A tryptophan on a target loop, surrounded by side chains from both antibody chains, is the landmark of this site on a bacterial Imm45 family immunity protein. Every structure and outcome below is computed, and none has been measured.

Target: MTANNELVYKSNLKHTLGGDGNRRNAGIEPKDSLKLLIMKLIDHIEKYISRGTVFRLPATWPYEEQVDFMVFETQDDERPYGLIVSSGYKAGLILVKLPAECSLIETRGLSTQWIIDNWAKWIYPECDVSDVYVLERYIATPVD

Starting antibody Fv: VH: DVQLQESGPSLVKPSQTLSLTCSVTGDFNEYAPYSWIRKFPGNRLEYMGYVDYETDAEYNPSLKSRISITRDTSKNQYYLDLNSVTTEDTATYYCANHFLRYWGQGTLVTVSA VL: DIVLTQSPATLSVTPGNSVSLSCRASQSVSRRLHWYQQKSHESPRLLIKYDSKLASGIPSRFRGRGRGTRFRLSINSVETEDFGMYFCQQSSKFPLTFGGGTKLEIK

Computed backbone of the complex, before any changes:
């Protein structure tokens, strides 16, 4: 389980963060911090999911073959969190605002278990929840 | 439990506009897009297009100059307007959710002089 | 547009036997092919999504498989309730398109 997250880390982020080696030598990425960026939703160990978290998943039209949904906070206690499309041609459109039951009372976040249990009903039934990846945050692509 | 019901005239004269309404109940998501599909005599299905919550729509190119799909969020209703109809537009018209999982029962529209 | 060609147009079968229906796409649709059943005077009913995933409430005697451009729907031990029209549908490219259908009828 842990090895799968490290494989995704290795293939995609090494070139974005600069050269080889560790952070001390050239600001090189620590493997443990990149490992925390990407994991399957069903393997997510924290009880909550924070705003700004991205769900990355296989998709069908009108999305590309993969789509990102980002968690955002609302100002509506009856619908405290929503998902906005954050990739591709449809980026910027609200996917859904979720009911109050989606929140953990003890924290400021989405209940991980609620999201898993309600993925098909509330979020995106065209994708099995077992195929959803979680990125803790969007990482801006450097501008050169 | 999403339920969809099409309504409108069953007979339209050539060159007129075909106008149908889809009434939706049980959908918790006001941001969900909705689609129109039609089935011709002879069992050919054609995807016509959809409208999203921003009232942006995307139409099958075969219909692009004649079709308009709109919505009224306050009534949870979705509308199909097809201009300049001919007898070749005779079909059963369905509304469906964006993923084509929930369909209305369909309404037969005949275009005849 | 992506053309979906279904064959055969009509398939006669005695209940209890198994059948296989074919759908061919004019270009790759990856796994974005879905199967619907439509009985007389009813709306289409989703059977299989994403080439092989059974829709909720669909009996396991229905089975889809395929890849790219060639897809099949199999029905093991056809029951009398299975007779009707079967359509494939692709969601890889807009506009969404449907096959011409296969009529499954009693022999």
């Amino acid at each position: 389980m842990t090895a799968n997250n490290e494989l995704v880390y290795k293939s995609n982020l090494k070139h974005t963060l600069g050269g080889d080696g560790n952070r001390r030598n050239a600001g090189i990425e620590p493997k443990d911090s990149l490992k925390l960026l990407i994991m399957k939703l069903i393997d997510h160990i924290e009880k909550y999911i924070s705003r700004g978290t991205v769900f990355r998943l296989p998709a069908t039209w009108p999305y590309e073959e993969q789509v990102d949904f980002m968690v955002f906070e609302t100002q509506d206690d009856e619908r405290p969190y929503g998902l906005i499309v954050s990739s591709g041609y449809k980026a910027g459109l609200i996917l859904v605002k979720l009911p109050a039951e989606c929140s953990l009372i003890e924290t400021r976040g989405l209940s991980t278990q609620w999201i898993i249990d309600n993925w098909a009903k509330w979020i995106y039934p065209e994708c099995d929840v077992s195929d959803v990846y979680v990125l803790e945050r969007y990482i801006a692509t450097p501008v050169d | 439990d999403v339920q969809l019901q099409e309504s409108g005239p069953s007979l339209v004269k050539p060159s007129q506009t075909l106008s149908l309404t889809c009434s939706v109940t049980g959908d918790f998501n006001e941001y969900a897009p909705y689609s129109w599909i039609r089935k011709f005599p002879g069992n050919r299905l054609e995807y016509m297009g959809y409208v999203d919550y921003e009232t942006d729509a995307e139409y099958n190119p075969s219909l692009k100059s004649r079709i308009s799909i709109t919505r009224d969020t306050s009534k949870n209703q979705y509308y199909l307007d097809l201009n300049s109809v001919t007898t070749e537009d005779t079909a059963t018209y369905y509304c469906a959710n964006h993923f084509l999982r929930y369909w209305g029962q369909g309404t037969l529209v005949t275009v005849s002089a | 547009d992506i053309v979906l060609t279904q064959s055969p147009a009509t398939l006669s079968v005695t209940p209890g036997n198994s059948v296989s229906l074919s759908c061919r796409a004019s270009q790759s649709v990856s796994r974005r092919l879905h199967w619907y059943q439509q009985k007389s005077h009813e709306s289409p009913r989703l059977l299989i999504k994403y080439d092989s995933k059974l829709a909720s409430g669909i009996p396991s005697r229905f089975r889809g498989r395929g890849r790219g451009t060639r897809f099949r729907l199999s029905i093991n031990s056809v029951e009398t309730e299975d007779f009707g029209m079967y359509f494939c549908q692709q969601s890889s490219k807009f506009p969404l398109t449907f096959g011409g259908g296969t009529k499954l009828e009693i022999k």

Binder residues are marked VH or VL and numbered sequentially along each chain; unmarked residues are the target's. The tryptophan, Trp61, initially meets VH Tyr47, VH Tyr50, VH His98, VL Ser91, VL Phe94 and VL Leu96. Each mutant is made from and compared with the incumbent, the best design so far.

Problem: VH Phe28 lies against Lys121 and Trp122, its backbone hydrogen-bonded to Arg79, while VH Glu54 grazes Leu93. What follows from changing VH phenylalanine 28 to proline and VH glutamate 54 to valine?

Solution: The mutant ranks higher and becomes the incumbent. Proline keeps the Arg79 and Trp122 contacts, and valine settles against Leu93. A nonpolar neighbor plausibly suits that leucine better than a carboxylate, though neither edit is tested alone.

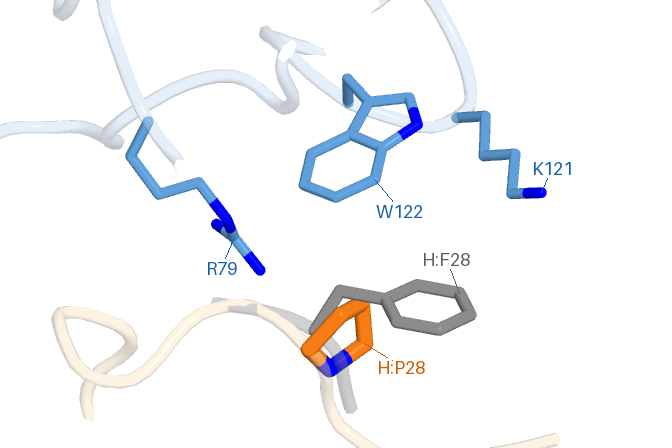
VH phenylalanine 28 to proline, with the old side chain gray, the new one orange, and target Arg79, Lys121 and Trp122 blue. These views use one predicted model apiece and draw its polar contacts as dashes; the text counts only contacts that most of the models share.

Problem: VH Glu58 brushes Trp61, Tyr89 and Lys90; VH Phe99, in CDR-H3, covers Tyr124, Pro125 and Glu126. How do VH glutamate 58 to phenylalanine and VH phenylalanine 99 to histidine fare?

Solution: Predicted binding is reduced. The new phenylalanine only skims Lys90. Histidine hydrogen-bonds to Glu126 but leaves Pro125, perhaps a poor exchange for nonpolar packing.

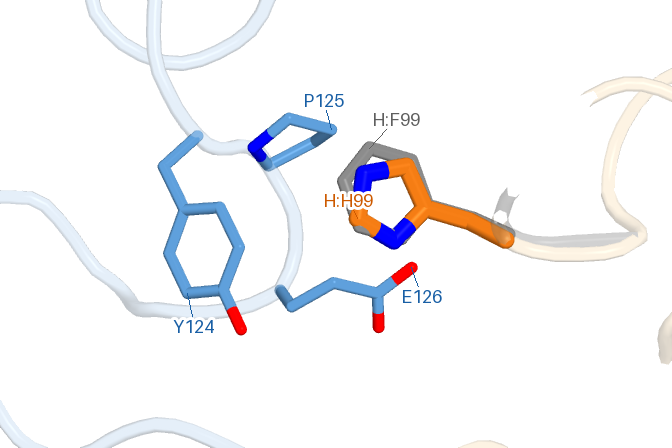
VH phenylalanine 99 to histidine, beside Tyr124, Pro125 and Glu126.

Problem: VH Tyr31, in CDR-H1, rests on Ile94, Val96 and Lys97, hydrogen-bonding to the last. Framework VL Lys49 bonds to the Pro125 backbone. What about VH tyrosine 31 to threonine with VL lysine 49 to histidine?

Solution: This mutant ranks far lower and cannot be placed reliably on the target. Both shorter side chains may fail to reach their partners.

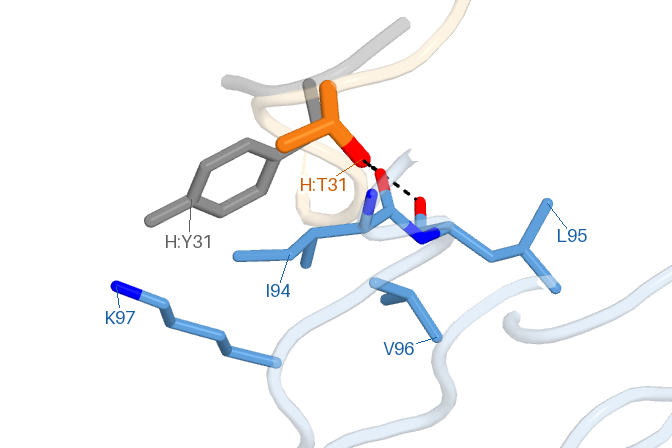
VH tyrosine 31 to threonine, with Ile94 through Lys97.

Problem: VH Pro28 contacts Arg79 and Trp122, and VH Glu58 sits loosely by Lys90. What happens on changing VH proline 28 to tyrosine and VH glutamate 58 to tyrosine?

Solution: Predicted binding is essentially unchanged, so the incumbent stays. VH Tyr28 gains Lys121 but loses the Arg79 bond, while VH Tyr58 hydrogen-bonds to Lys90. Gains and losses may cancel.

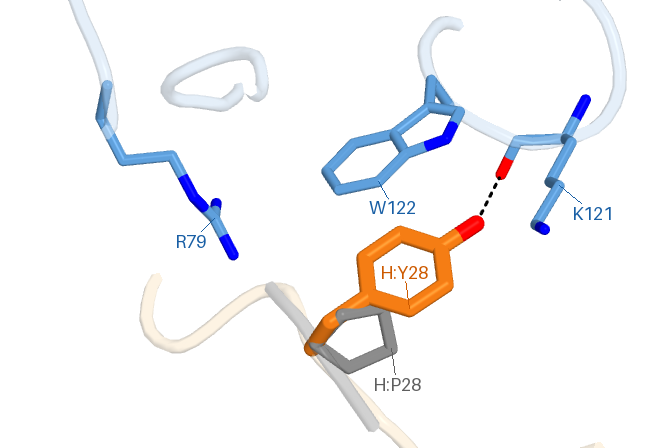
VH proline 28 to tyrosine, near Arg79, Lys121 and Trp122.

Problem: VH Tyr31 hydrogen-bonds to Lys97, and VL Ser91 to Thr60 and Trp61. VH Tyr53, in CDR-H2, covers Leu93 and Ile94 and bonds to the Ile94 backbone. What comes of VH tyrosine 31 to phenylalanine, VH tyrosine 53 to leucine and VL serine 91 to alanine?

Solution: The combination is predicted to weaken binding. Phenylalanine keeps the packing without the bond, leucine has no stable contact, and alanine retains only a backbone bond to Thr60. Removing these hydroxyls probably contributes.

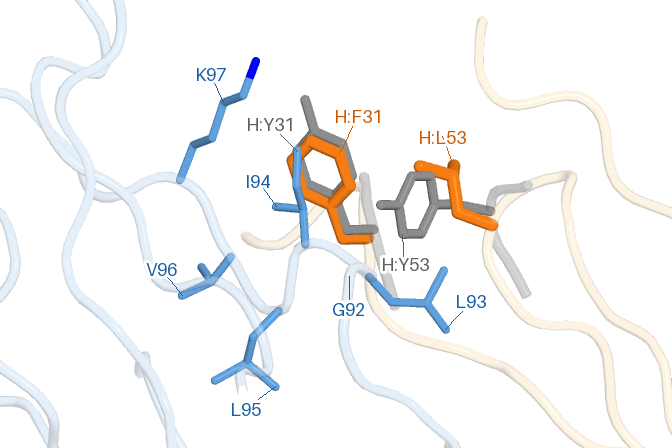
VH tyrosine 31 to phenylalanine and VH tyrosine 53 to leucine, along Gly92 through Lys97.

Problem: VH Tyr31 lies across Ile94, Val96 and Lys97, and VL Ser91 holds Thr60 and Trp61. How do VH tyrosine 31 to tryptophan and VL serine 91 to leucine compare?

Solution: They give a far poorer predicted binder with no dependable pose. Added bulk may crowd either position.

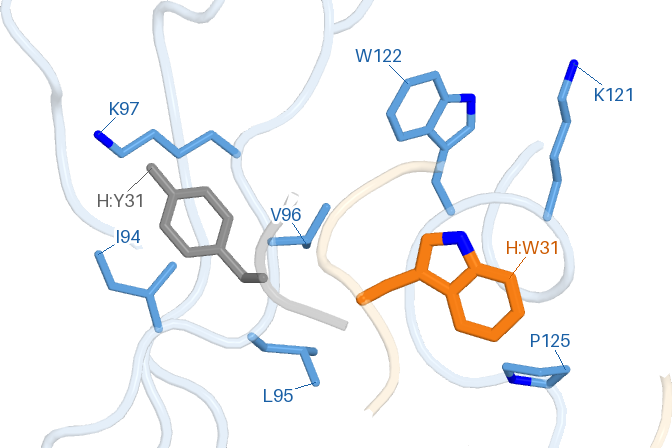
VH tyrosine 31 to tryptophan, laid onto the incumbent's pose near Ile94, Val96, Lys97 and Trp122.

Problem: VH Asn29 bonds to the Leu95 backbone and touches Val96; VH Tyr50 leans on Trp61 and bonds to Lys90. What do VH asparagine 29 to leucine and VH tyrosine 50 to alanine do?

Solution: Predicted binding is greatly reduced, and the pose is uncertain. Neither new side chain can hydrogen-bond, and alanine likely leaves a gap beside Trp61.

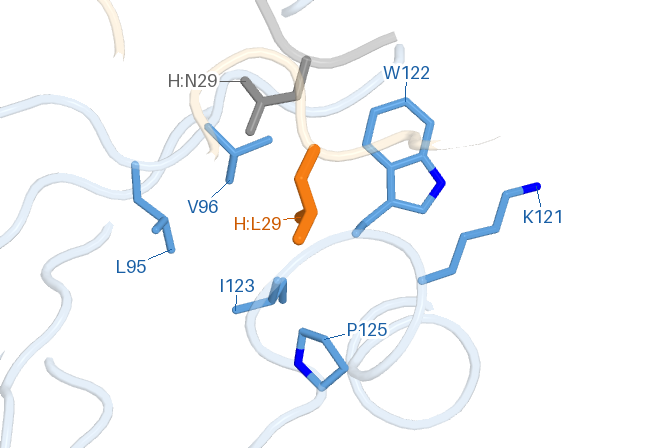
VH asparagine 29 to leucine, near Leu95, Val96 and Trp122.

Problem: VH Asn29 engages the target strand at Leu95, and VH Val54 touches Leu93. Where do VH asparagine 29 to glutamine and VH valine 54 to isoleucine leave the design?

Solution: It ranks far lower. Isoleucine still meets Leu93, but glutamine leaves the strand and bonds to the Trp122 backbone, suggesting that the amide's reach matters.

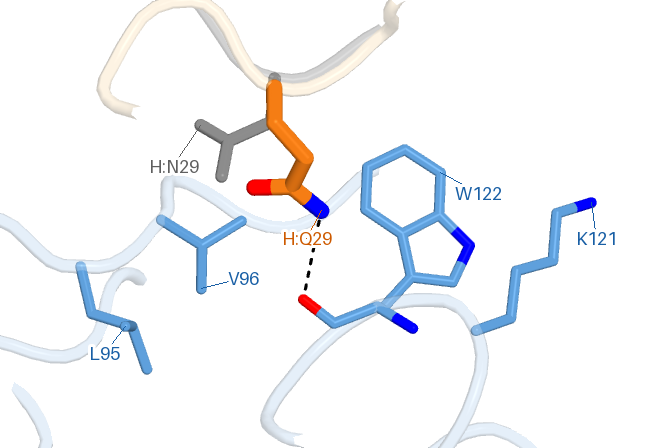
VH asparagine 29 to glutamine, with Leu95, Val96, Lys121 and Trp122.

Problem: VH Tyr31 contacts Ile94, Val96 and Lys97, VH His98 meets Trp61 and Pro62, and VL Lys49 bonds to Pro125. What results from VH tyrosine 31 to isoleucine, VH histidine 98 to tyrosine and VL lysine 49 to threonine?

Solution: The set is predicted to be strongly deleterious. Without a trustworthy pose the cause is unclear, though losing VH Tyr31 is a recurring suspect.

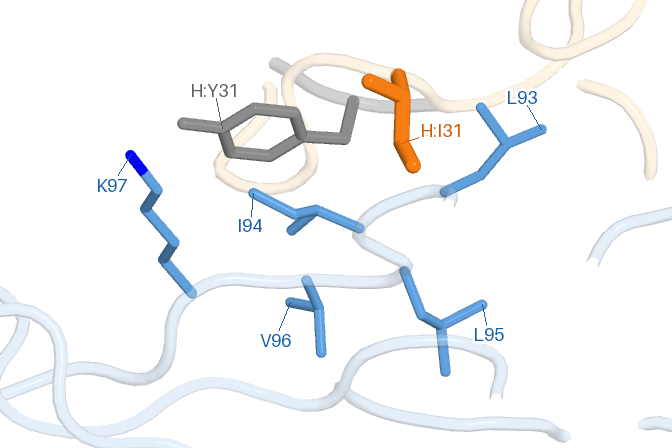
VH tyrosine 31 to isoleucine, beside Leu93 through Lys97.

Problem: VH Tyr53 and VH Val54 share Leu93, and the tyrosine also holds Ile94. How do VH tyrosine 53 to isoleucine and VH valine 54 to phenylalanine perform?

Solution: They are predicted to weaken binding sharply. Both merely graze Leu93, although VH Asp56 gains a salt bridge to Lys90. Hydrophobicity without the matching shape and backbone bond seems insufficient.

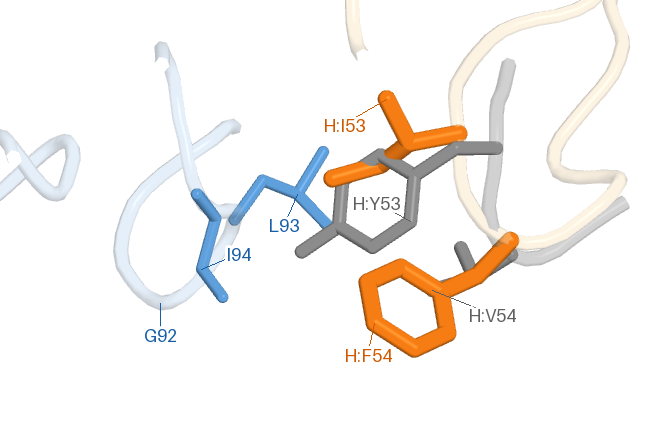
VH tyrosine 53 to isoleucine and VH valine 54 to phenylalanine, by Gly92, Leu93 and Ile94.

Problem: VH Tyr31 spans Ile94, Val96 and Lys97, whereas VH Asp52 scarcely reaches Leu93. What about VH tyrosine 31 to asparagine with VH aspartate 52 to valine?

Solution: The mutant is a much poorer predicted binder, and its placement is unresolved. A small amide probably cannot replace the ring's packing; valine may also disturb CDR-H2.

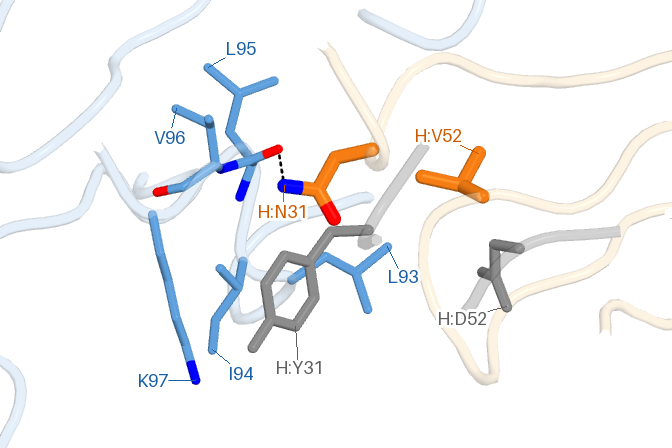
VH tyrosine 31 to asparagine and VH aspartate 52 to valine, along Leu93 through Lys97.

Problem: VH Asn29 and VH Tyr31 hydrogen-bond to Leu95 and Lys97, respectively. What follows from VH asparagine 29 to glutamate and VH tyrosine 31 to phenylalanine?

Solution: Predicted binding is much reduced, and no reliable complex emerges. An earlier mutant kept its pose with VH Phe31, so suspicion falls on glutamate, whose longer, charged side chain cannot donate a hydrogen bond.

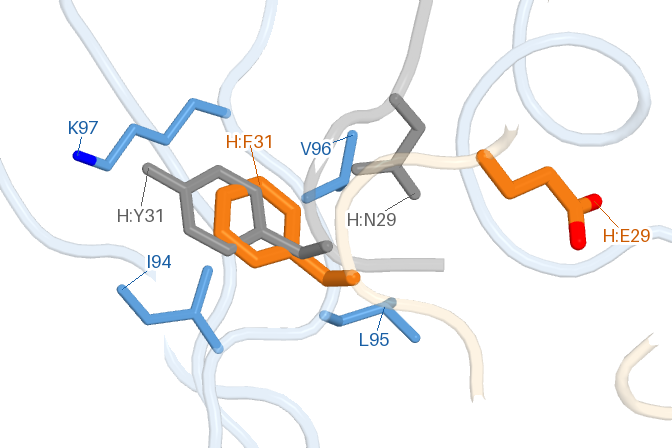
VH asparagine 29 to glutamate and VH tyrosine 31 to phenylalanine, with Ile94 through Lys97.

Problem: VL Arg32, in CDR-L1, bonds to the Ala59 backbone and touches Thr60 and Glu65. VL Tyr50, in CDR-L2, touches Thr60 and bonds to Glu126. How do VL arginine 32 to isoleucine and VL tyrosine 50 to histidine fare?

Solution: The pair is predicted to be beneficial and is carried forward. Isoleucine keeps only Thr60, and VL Ser91 loses its bonds to that residue. However, histidine bonds to both backbone and side chain of Glu126, which also gains a salt bridge from VL Lys49. Engaging Glu126 may outweigh the losses.

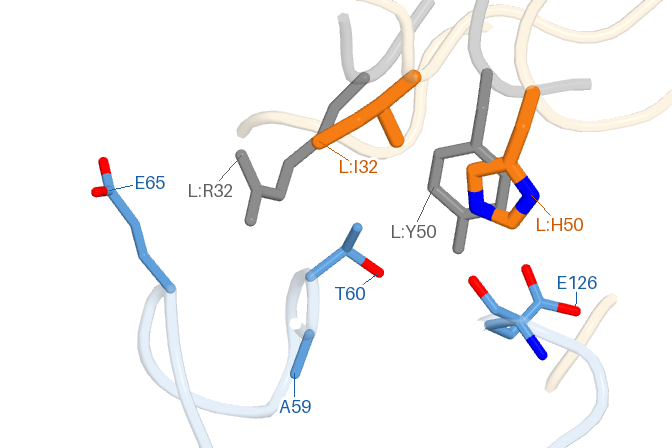
VL arginine 32 to isoleucine and VL tyrosine 50 to histidine, among Ala59, Thr60, Glu65 and Glu126.

Problem: VH Asp56 has no lasting target contact, VL Ile32 touches Thr60, and VL Phe94, in CDR-L3, flanks Trp61. What comes of VH aspartate 56 to glutamate, VL isoleucine 32 to arginine and VL phenylalanine 94 to glycine?

Solution: Predicted binding is improved, giving a new incumbent. The restored arginine bonds to the Ala59 and Glu65 backbones, while VH Glu56 stays unengaged. Glycine hardly reaches Trp61 but may make room: VH Glu58 now meets Trp61 and forms a salt bridge with Lys90, and VH Tyr50 reaches Pro62. VH His98 leaves Trp61, and VL Lys49 loses its bridge. No single edit can be credited.

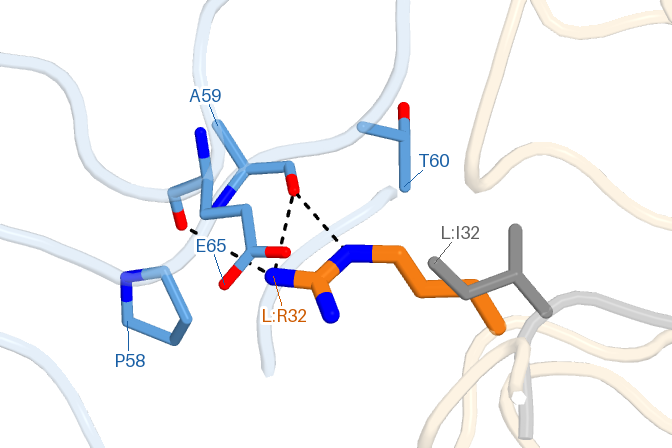
VL isoleucine 32 to arginine, near Pro58, Ala59, Thr60 and Glu65.

Problem: VH Tyr53 holds Leu93 and Ile94, VL Arg31 lacks a consistent partner, and VL Gly94 skims Trp61. What do VH tyrosine 53 to leucine, VL arginine 31 to lysine and VL glycine 94 to serine do?

Solution: The mutant ranks far lower. Serine touches Trp61, but leucine disengages, and VH Tyr50, VH Val54 and VH Glu58 lose packing against Pro62, Leu93 and Trp61, respectively. VH Tyr53 may seat the whole loop.

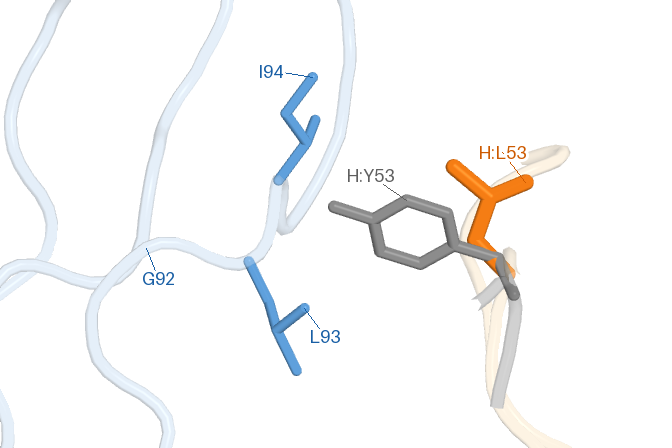
VH tyrosine 53 to leucine, beside Gly92, Leu93 and Ile94.

Problem: VL Lys49 now just brushes Pro125, while VL His50 rests on Glu126 and bonds to its backbone. What about VL lysine 49 to leucine with VL histidine 50 to arginine?

Solution: The edits are predicted to be roughly neutral and are not kept. Leucine remains marginal. Arginine preserves the backbone bond, which may matter more than its added contact with Cys127 and Asp128.

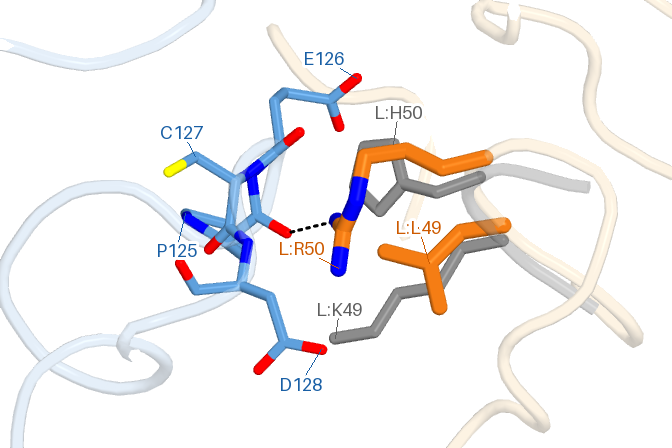
VL lysine 49 to leucine and VL histidine 50 to arginine, along Pro125 through Asp128.

The best design is the last incumbent, which ranks far higher than the start. It carries VH Pro28, VH Val54, VH Glu56, VL His50 and VL Gly94, with VL Arg32 restored.

Final design: VH: DVQLQESGPSLVKPSQTLSLTCSVTGDPNEYAPYSWIRKFPGNRLEYMGYVDYVTEAEYNPSLKSRISITRDTSKNQYYLDLNSVTTEDTATYYCANHFLRYWGQGTLVTVSA VL: DIVLTQSPATLSVTPGNSVSLSCRASQSVSRRLHWYQQKSHESPRLLIKHDSKLASGIPSRFRGRGRGTRFRLSINSVETEDFGMYFCQQSSKGPLTFGGGTKLEIK

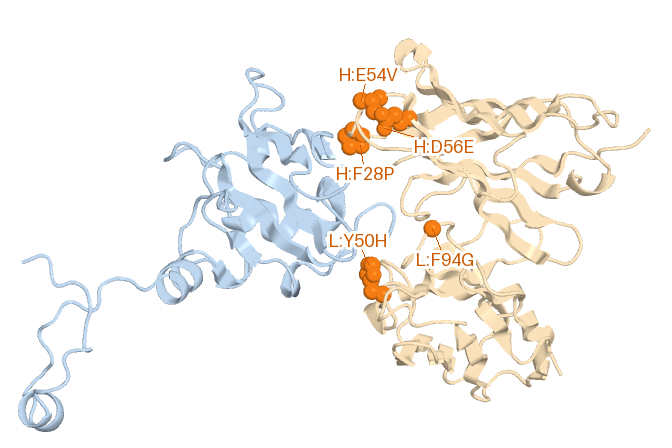
The final complex, with the target pale blue, the binder pale orange, and side chains that differ from the start as orange spheres.

The predictions favor a binder that combines packing with hydrogen bonds along Leu93 to Lys97: a short amide at VH 29, tyrosines at VH 31 and VH 53, and a small nonpolar residue at VH 54. Around Trp61, they favor keeping VH Tyr50 and a small polar residue at VL 91, with VH Glu58 paired to Lys90; VL 94 needs no ring. Near Glu126, they favor phenylalanine at VH 99 and a donor at VL 50, such as histidine, that reaches the target backbone.

The edits to avoid are replacements of VH Asn29, VH Tyr31 or VH Tyr53, even conservative ones. Every mutant altering one of them ranks lower, though always alongside other edits.